Q: The target is a glutathione S-transferase from Pseudomonadota, and the site mixes exposed hydrophobic side chains with charged ones. How can a 66-residue minibinder cover the greasy parts without stranding a charge away from water?

The target sequence: MSQFTLYDYVLSGNCYKIRLMAGLLNVAYDTVPVDFYPGLEHRGEAMRALNPSGTLPVLVAGELILSETQSMLGWLAASFDRSGMWYPVSDAGLHAQVLQWLGFSARLTASVGAARLNAMLDWPTDIETVRGAARKDLDELEVLLTDRVFAGQTWLVGDGPTIADIACFPYVALSPDAGFEHDGYPAIRNWLYAVRSLPGFVTMPGIHPLHELREAESDG

The starting binder: GDYREAIRYMDMKDLKLMLEREVKRYLDLKEDYKNGDSENAEEILEEMDEAEKDREILEKIIKKRQ

A: Comparing substitutions in the binder, each made on the running best, offers clues. All structures and binding outcomes here come from computational prediction, not measurement.

Q: The first step is E22V. In the binder's second helix, E22 lies against target F150. What happens?

A: It is predicted to improve binding and becomes the running best. V22 still meets F150, and binder M10 moves from target P186 to V149. A small hydrocarbon probably suits the aromatic ring better than a carboxylate does.

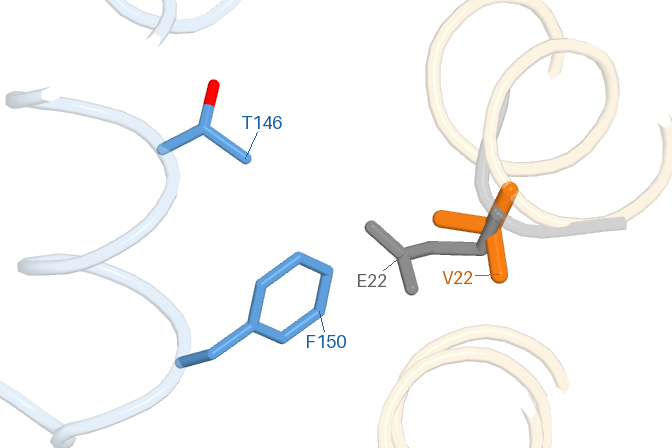
E22V beside target T146 and F150, with the old side chain gray, the new one orange and target residues blue. Each close-up shows one of several predicted models, with close polar atoms joined by dashes; the text counts only contacts that most of the models share.

Q: What about D11Y with V22W? Loop residue D11 forms a salt bridge with target R189, while V22 touches target F150.

A: The pair ranks far worse, and the binder cannot be placed reliably. Losing the bridge or crowding F150 could be responsible, but the effects cannot be separated.

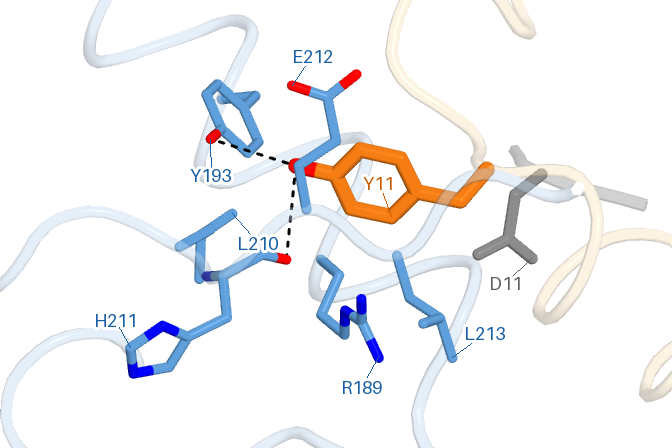
D11Y near target R189, Y193 and L210 through L213.

Q: M12, in the second helix, has no lasting contact with the target. How does M12L fare?

A: It is inferior by the score, so methionine stays. Leucine finds no steady partner either, and the contacts do not explain the drop.

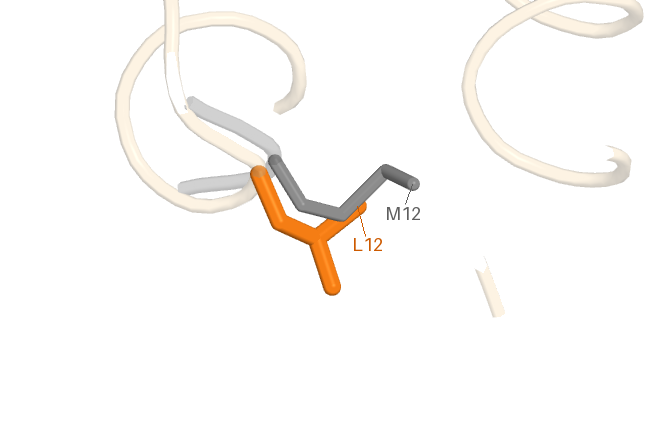
M12L, with no target residue near enough to draw.

Q: Its neighbor K13 also lacks a regular partner. And K13S?

A: The ranking hardly moves, and lysine is retained. Serine likewise makes no stable contact, which may be why the swap matters little.

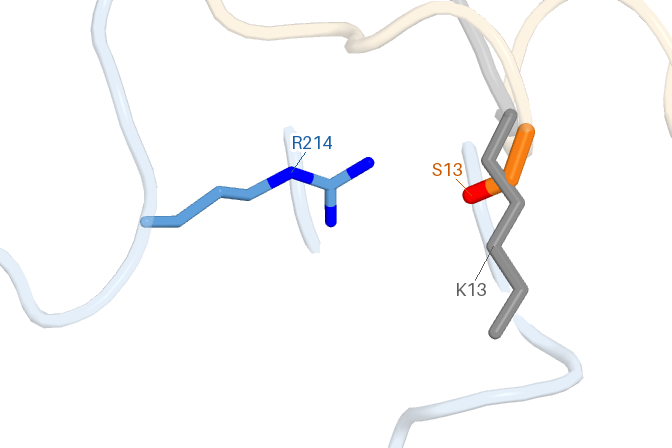
K13S with target R214.

Q: Next come D14E and M18I, both in the second helix. D14 touches target P186 and pairs with R189, while M18 rests against target T146, F150, P186 and A187.

A: Together they are predicted to impair binding severely, and no trustworthy pose emerges. The longer glutamate may misplace the charge, or branched isoleucine may fit poorly where flexible methionine reaches several residues.

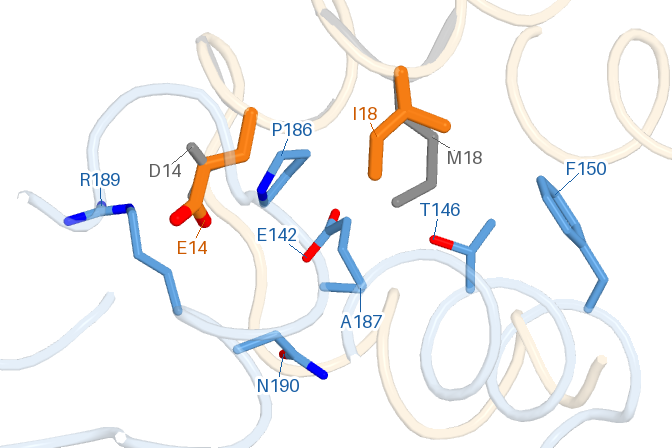
D14E and M18I laid onto the earlier pose, near target T146, F150, P186 and R189.

Q: What does Y9V do? This loop tyrosine lies along target N190, Y193 and A194, hydrogen bonding to S197 and, through its backbone, to N190.

A: It ranks about the same and is not carried forward. V9 only grazes target R214, and the binder shifts: its A6 loses contacts while its I7 reaches target F150. The new arrangement may offset what is lost.

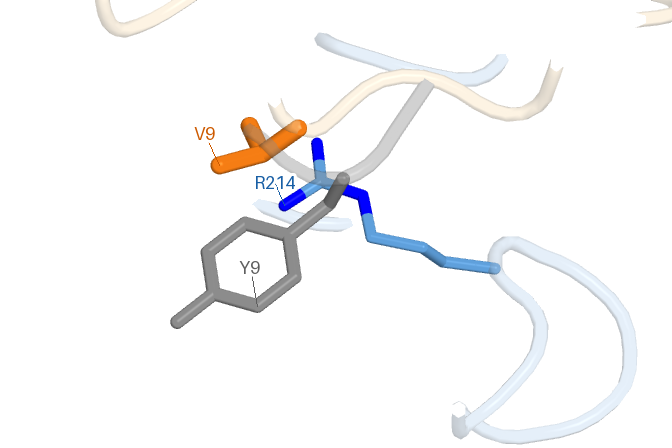
Y9V near target R214, with the old binder laid onto the new pose.

Q: In the third helix, D54 sits against target F150 and I57 just brushes it. What of D54Q with I57L?

A: This step is predicted to boost binding, and both join V22 in the running best. Q54 keeps the F150 contact and hydrogen bonds to target D147, while L57 settles against F150. Removing a charge and covering the ring more fully could each help, though neither substitution is isolated.

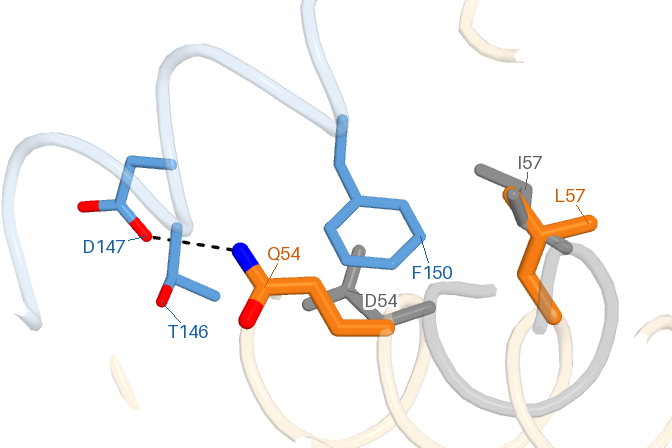
D54Q and I57L beside target T146, D147 and F150.

Q: Suppose D14K comes with E50Y. D14 bridges to target R189, and E50, in the third helix, sits near the similarly charged target D147.

A: That variant is far inferior by the score and has no dependable pose. Lysine would face a positive arginine, a plausible penalty, but the tyrosine may also contribute.

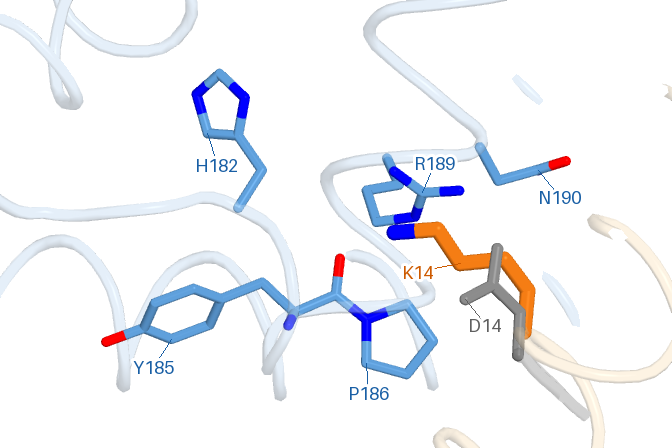
D14K laid onto the earlier pose, near target P186, R189 and N190.

Q: And D14I alone, replacing the aspartate that touches target P186 and pairs with R189?

A: It ranks far worse. I14 still touches P186, but the salt bridge disappears, and binder A6 loses its backbone hydrogen bond to target N190. Hydrophobic contact apparently cannot replace the charge pair.

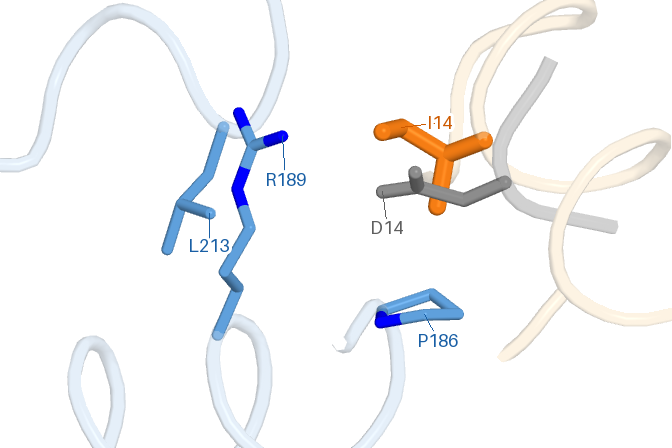
D14I with target P186, R189 and L213.

Q: How about M10R with R25M? Loop residue M10 meets target P186 and N190. In the second helix, R25 touches target V143 and bridges to D147.

A: The combination is predicted to diminish binding sharply, leaving the pose uncertain. An arginine at position 10 might be partly buried near target R189, although the loss of R25 complicates that reading.

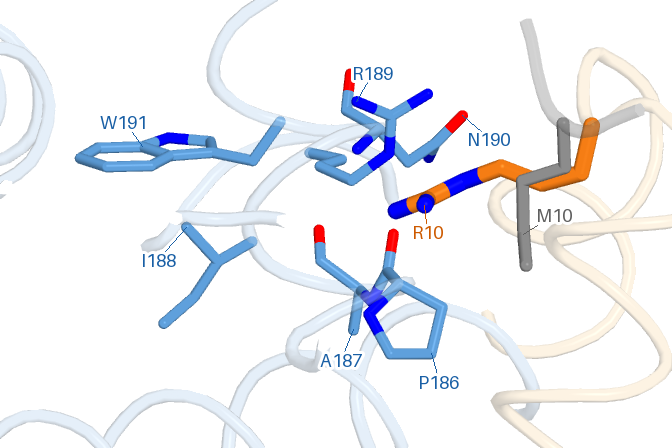
M10R laid onto the earlier pose, beside target P186 through W191.

Q: What if R25E alone reverses the charge that pairs with target D147?

A: Predicted binding is essentially unchanged, and R25 stays. E25 has no persistent target contact, while nearby contacts rearrange. That bridge seems dispensable, which casts suspicion on M10R in the previous step.

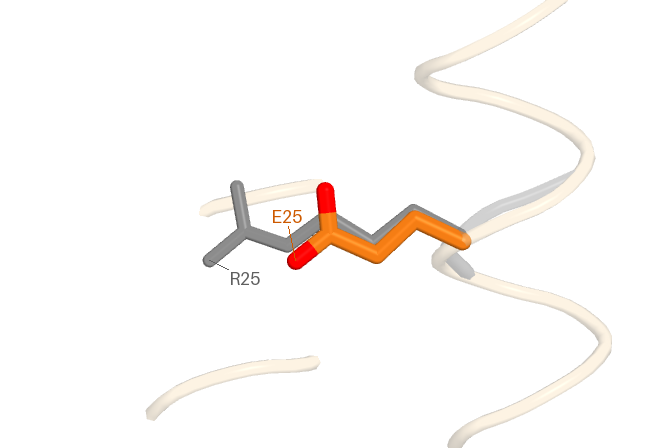
R25E, with the old binder laid onto the new pose and no target residue close enough to draw.

Q: In the first helix, Y3 now only skims target V149 and G152. What follows from Y3F?

A: It ranks far better and enters the running best. F3 rests against V149, binder D2 gains a backbone hydrogen bond with target G152, and binder D11 pairs with target R189, though binder M18 loses some contacts. Shedding the hydroxyl may let the ring settle onto a nonpolar surface.

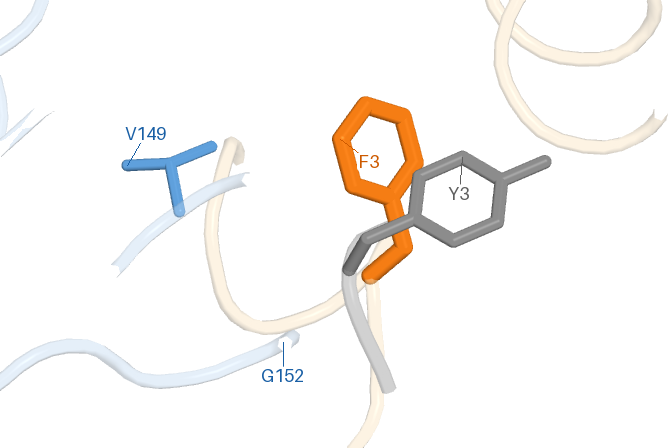
Y3F beside target V149 and G152.

Q: Next door, R4 makes no sustained target contact. Does R4K matter?

A: It is level by the score and is not kept. Lysine also lacks a partner, and binder D11 loses a bridge to target R214 at little apparent cost.

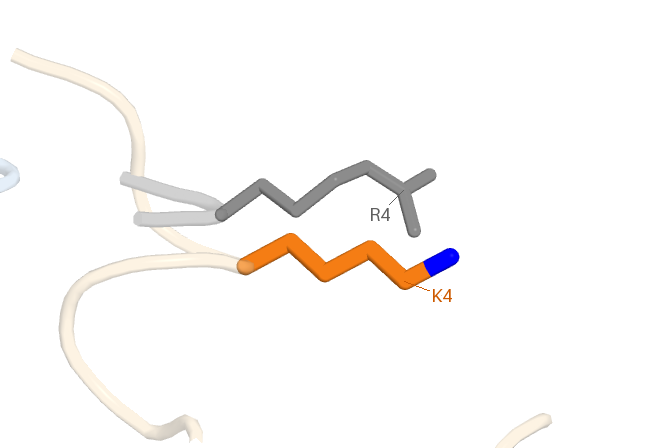
R4K, with no target residue within drawing distance.

Q: Consider A6Q with Q54Y. First-helix A6 nestles against target V149, G152 and Q153, its backbone bonding to N190. Q54 now hydrogen bonds to the backbone of target F150.

A: This step is predicted to impair binding greatly. Q6 adds hydrogen bonds to target G152 and T154, and Y54 keeps the backbone bond while leaning on F150. However, binder D2 and Y9 lose their backbone bonds to target G152 and N190, respectively. Added bulk may displace the binder, with either substitution possibly responsible.

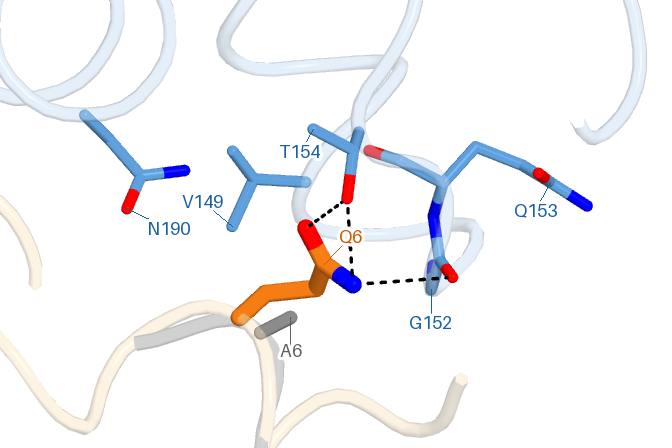
A6Q near target V149, G152, Q153, T154 and N190, with the old binder laid onto the new pose.

Q: K13 now lightly touches target D183. What about K13R?

A: It ranks about equally, so the running best stands. R13 forms a salt bridge with D183 but also approaches target R189, so attraction and repulsion may cancel.

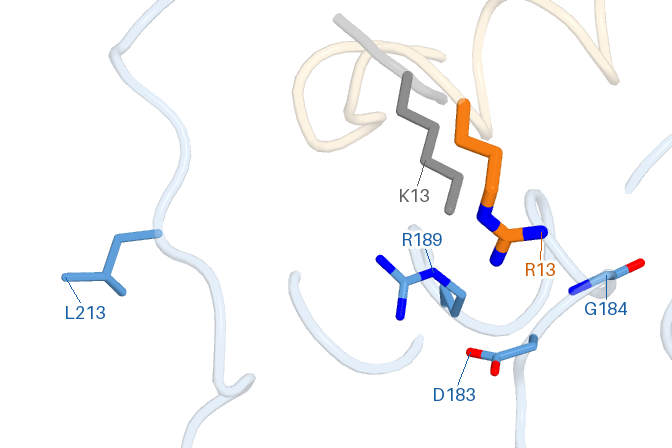
K13R with target D183, G184, R189 and L213.

Q: Which design is best overall?

A: The one carrying Y3F, E22V, D54Q and I57L. It ranks far better than the start, and its interface is predicted with confidence.

Its sequence: GDFREAIRYMDMKDLKLMLERVVKRYLDLKEDYKNGDSENAEEILEEMDEAEKQRELLEKIIKKRQ

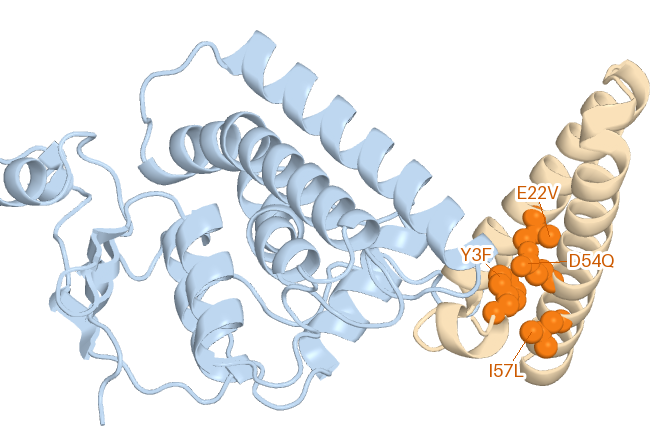
The final complex, with the target pale blue, the binder pale orange and side chains that differ from the start as orange spheres.

Q: What does this target want from a binder?

A: The predictions favor nonpolar side chains at target V149 and F150, supplied by binder F3 and V22, with neutral Q54 and hydrophobic L57 supported only as a pair. They also favor aspartate at binder position 14, facing target R189, since every variant that replaces it ranks far worse.

In the modelled interface, binder M10, L17 and M18 cover the surface around target V149 and P186, binder D11 and R21 pair with target R189 and E142, and the backbones of binder A6 and Y9 hold target N190. Binder positions 4, 13 and 25 tolerate the single substitutions tried.

The predictions argue against removing the charge at binder position 14 and against leucine at 12. More tentatively, because those substitutions come in pairs, they disfavor bulk at 6, 11, 22 or 54, arginine at 10 and branching at 18.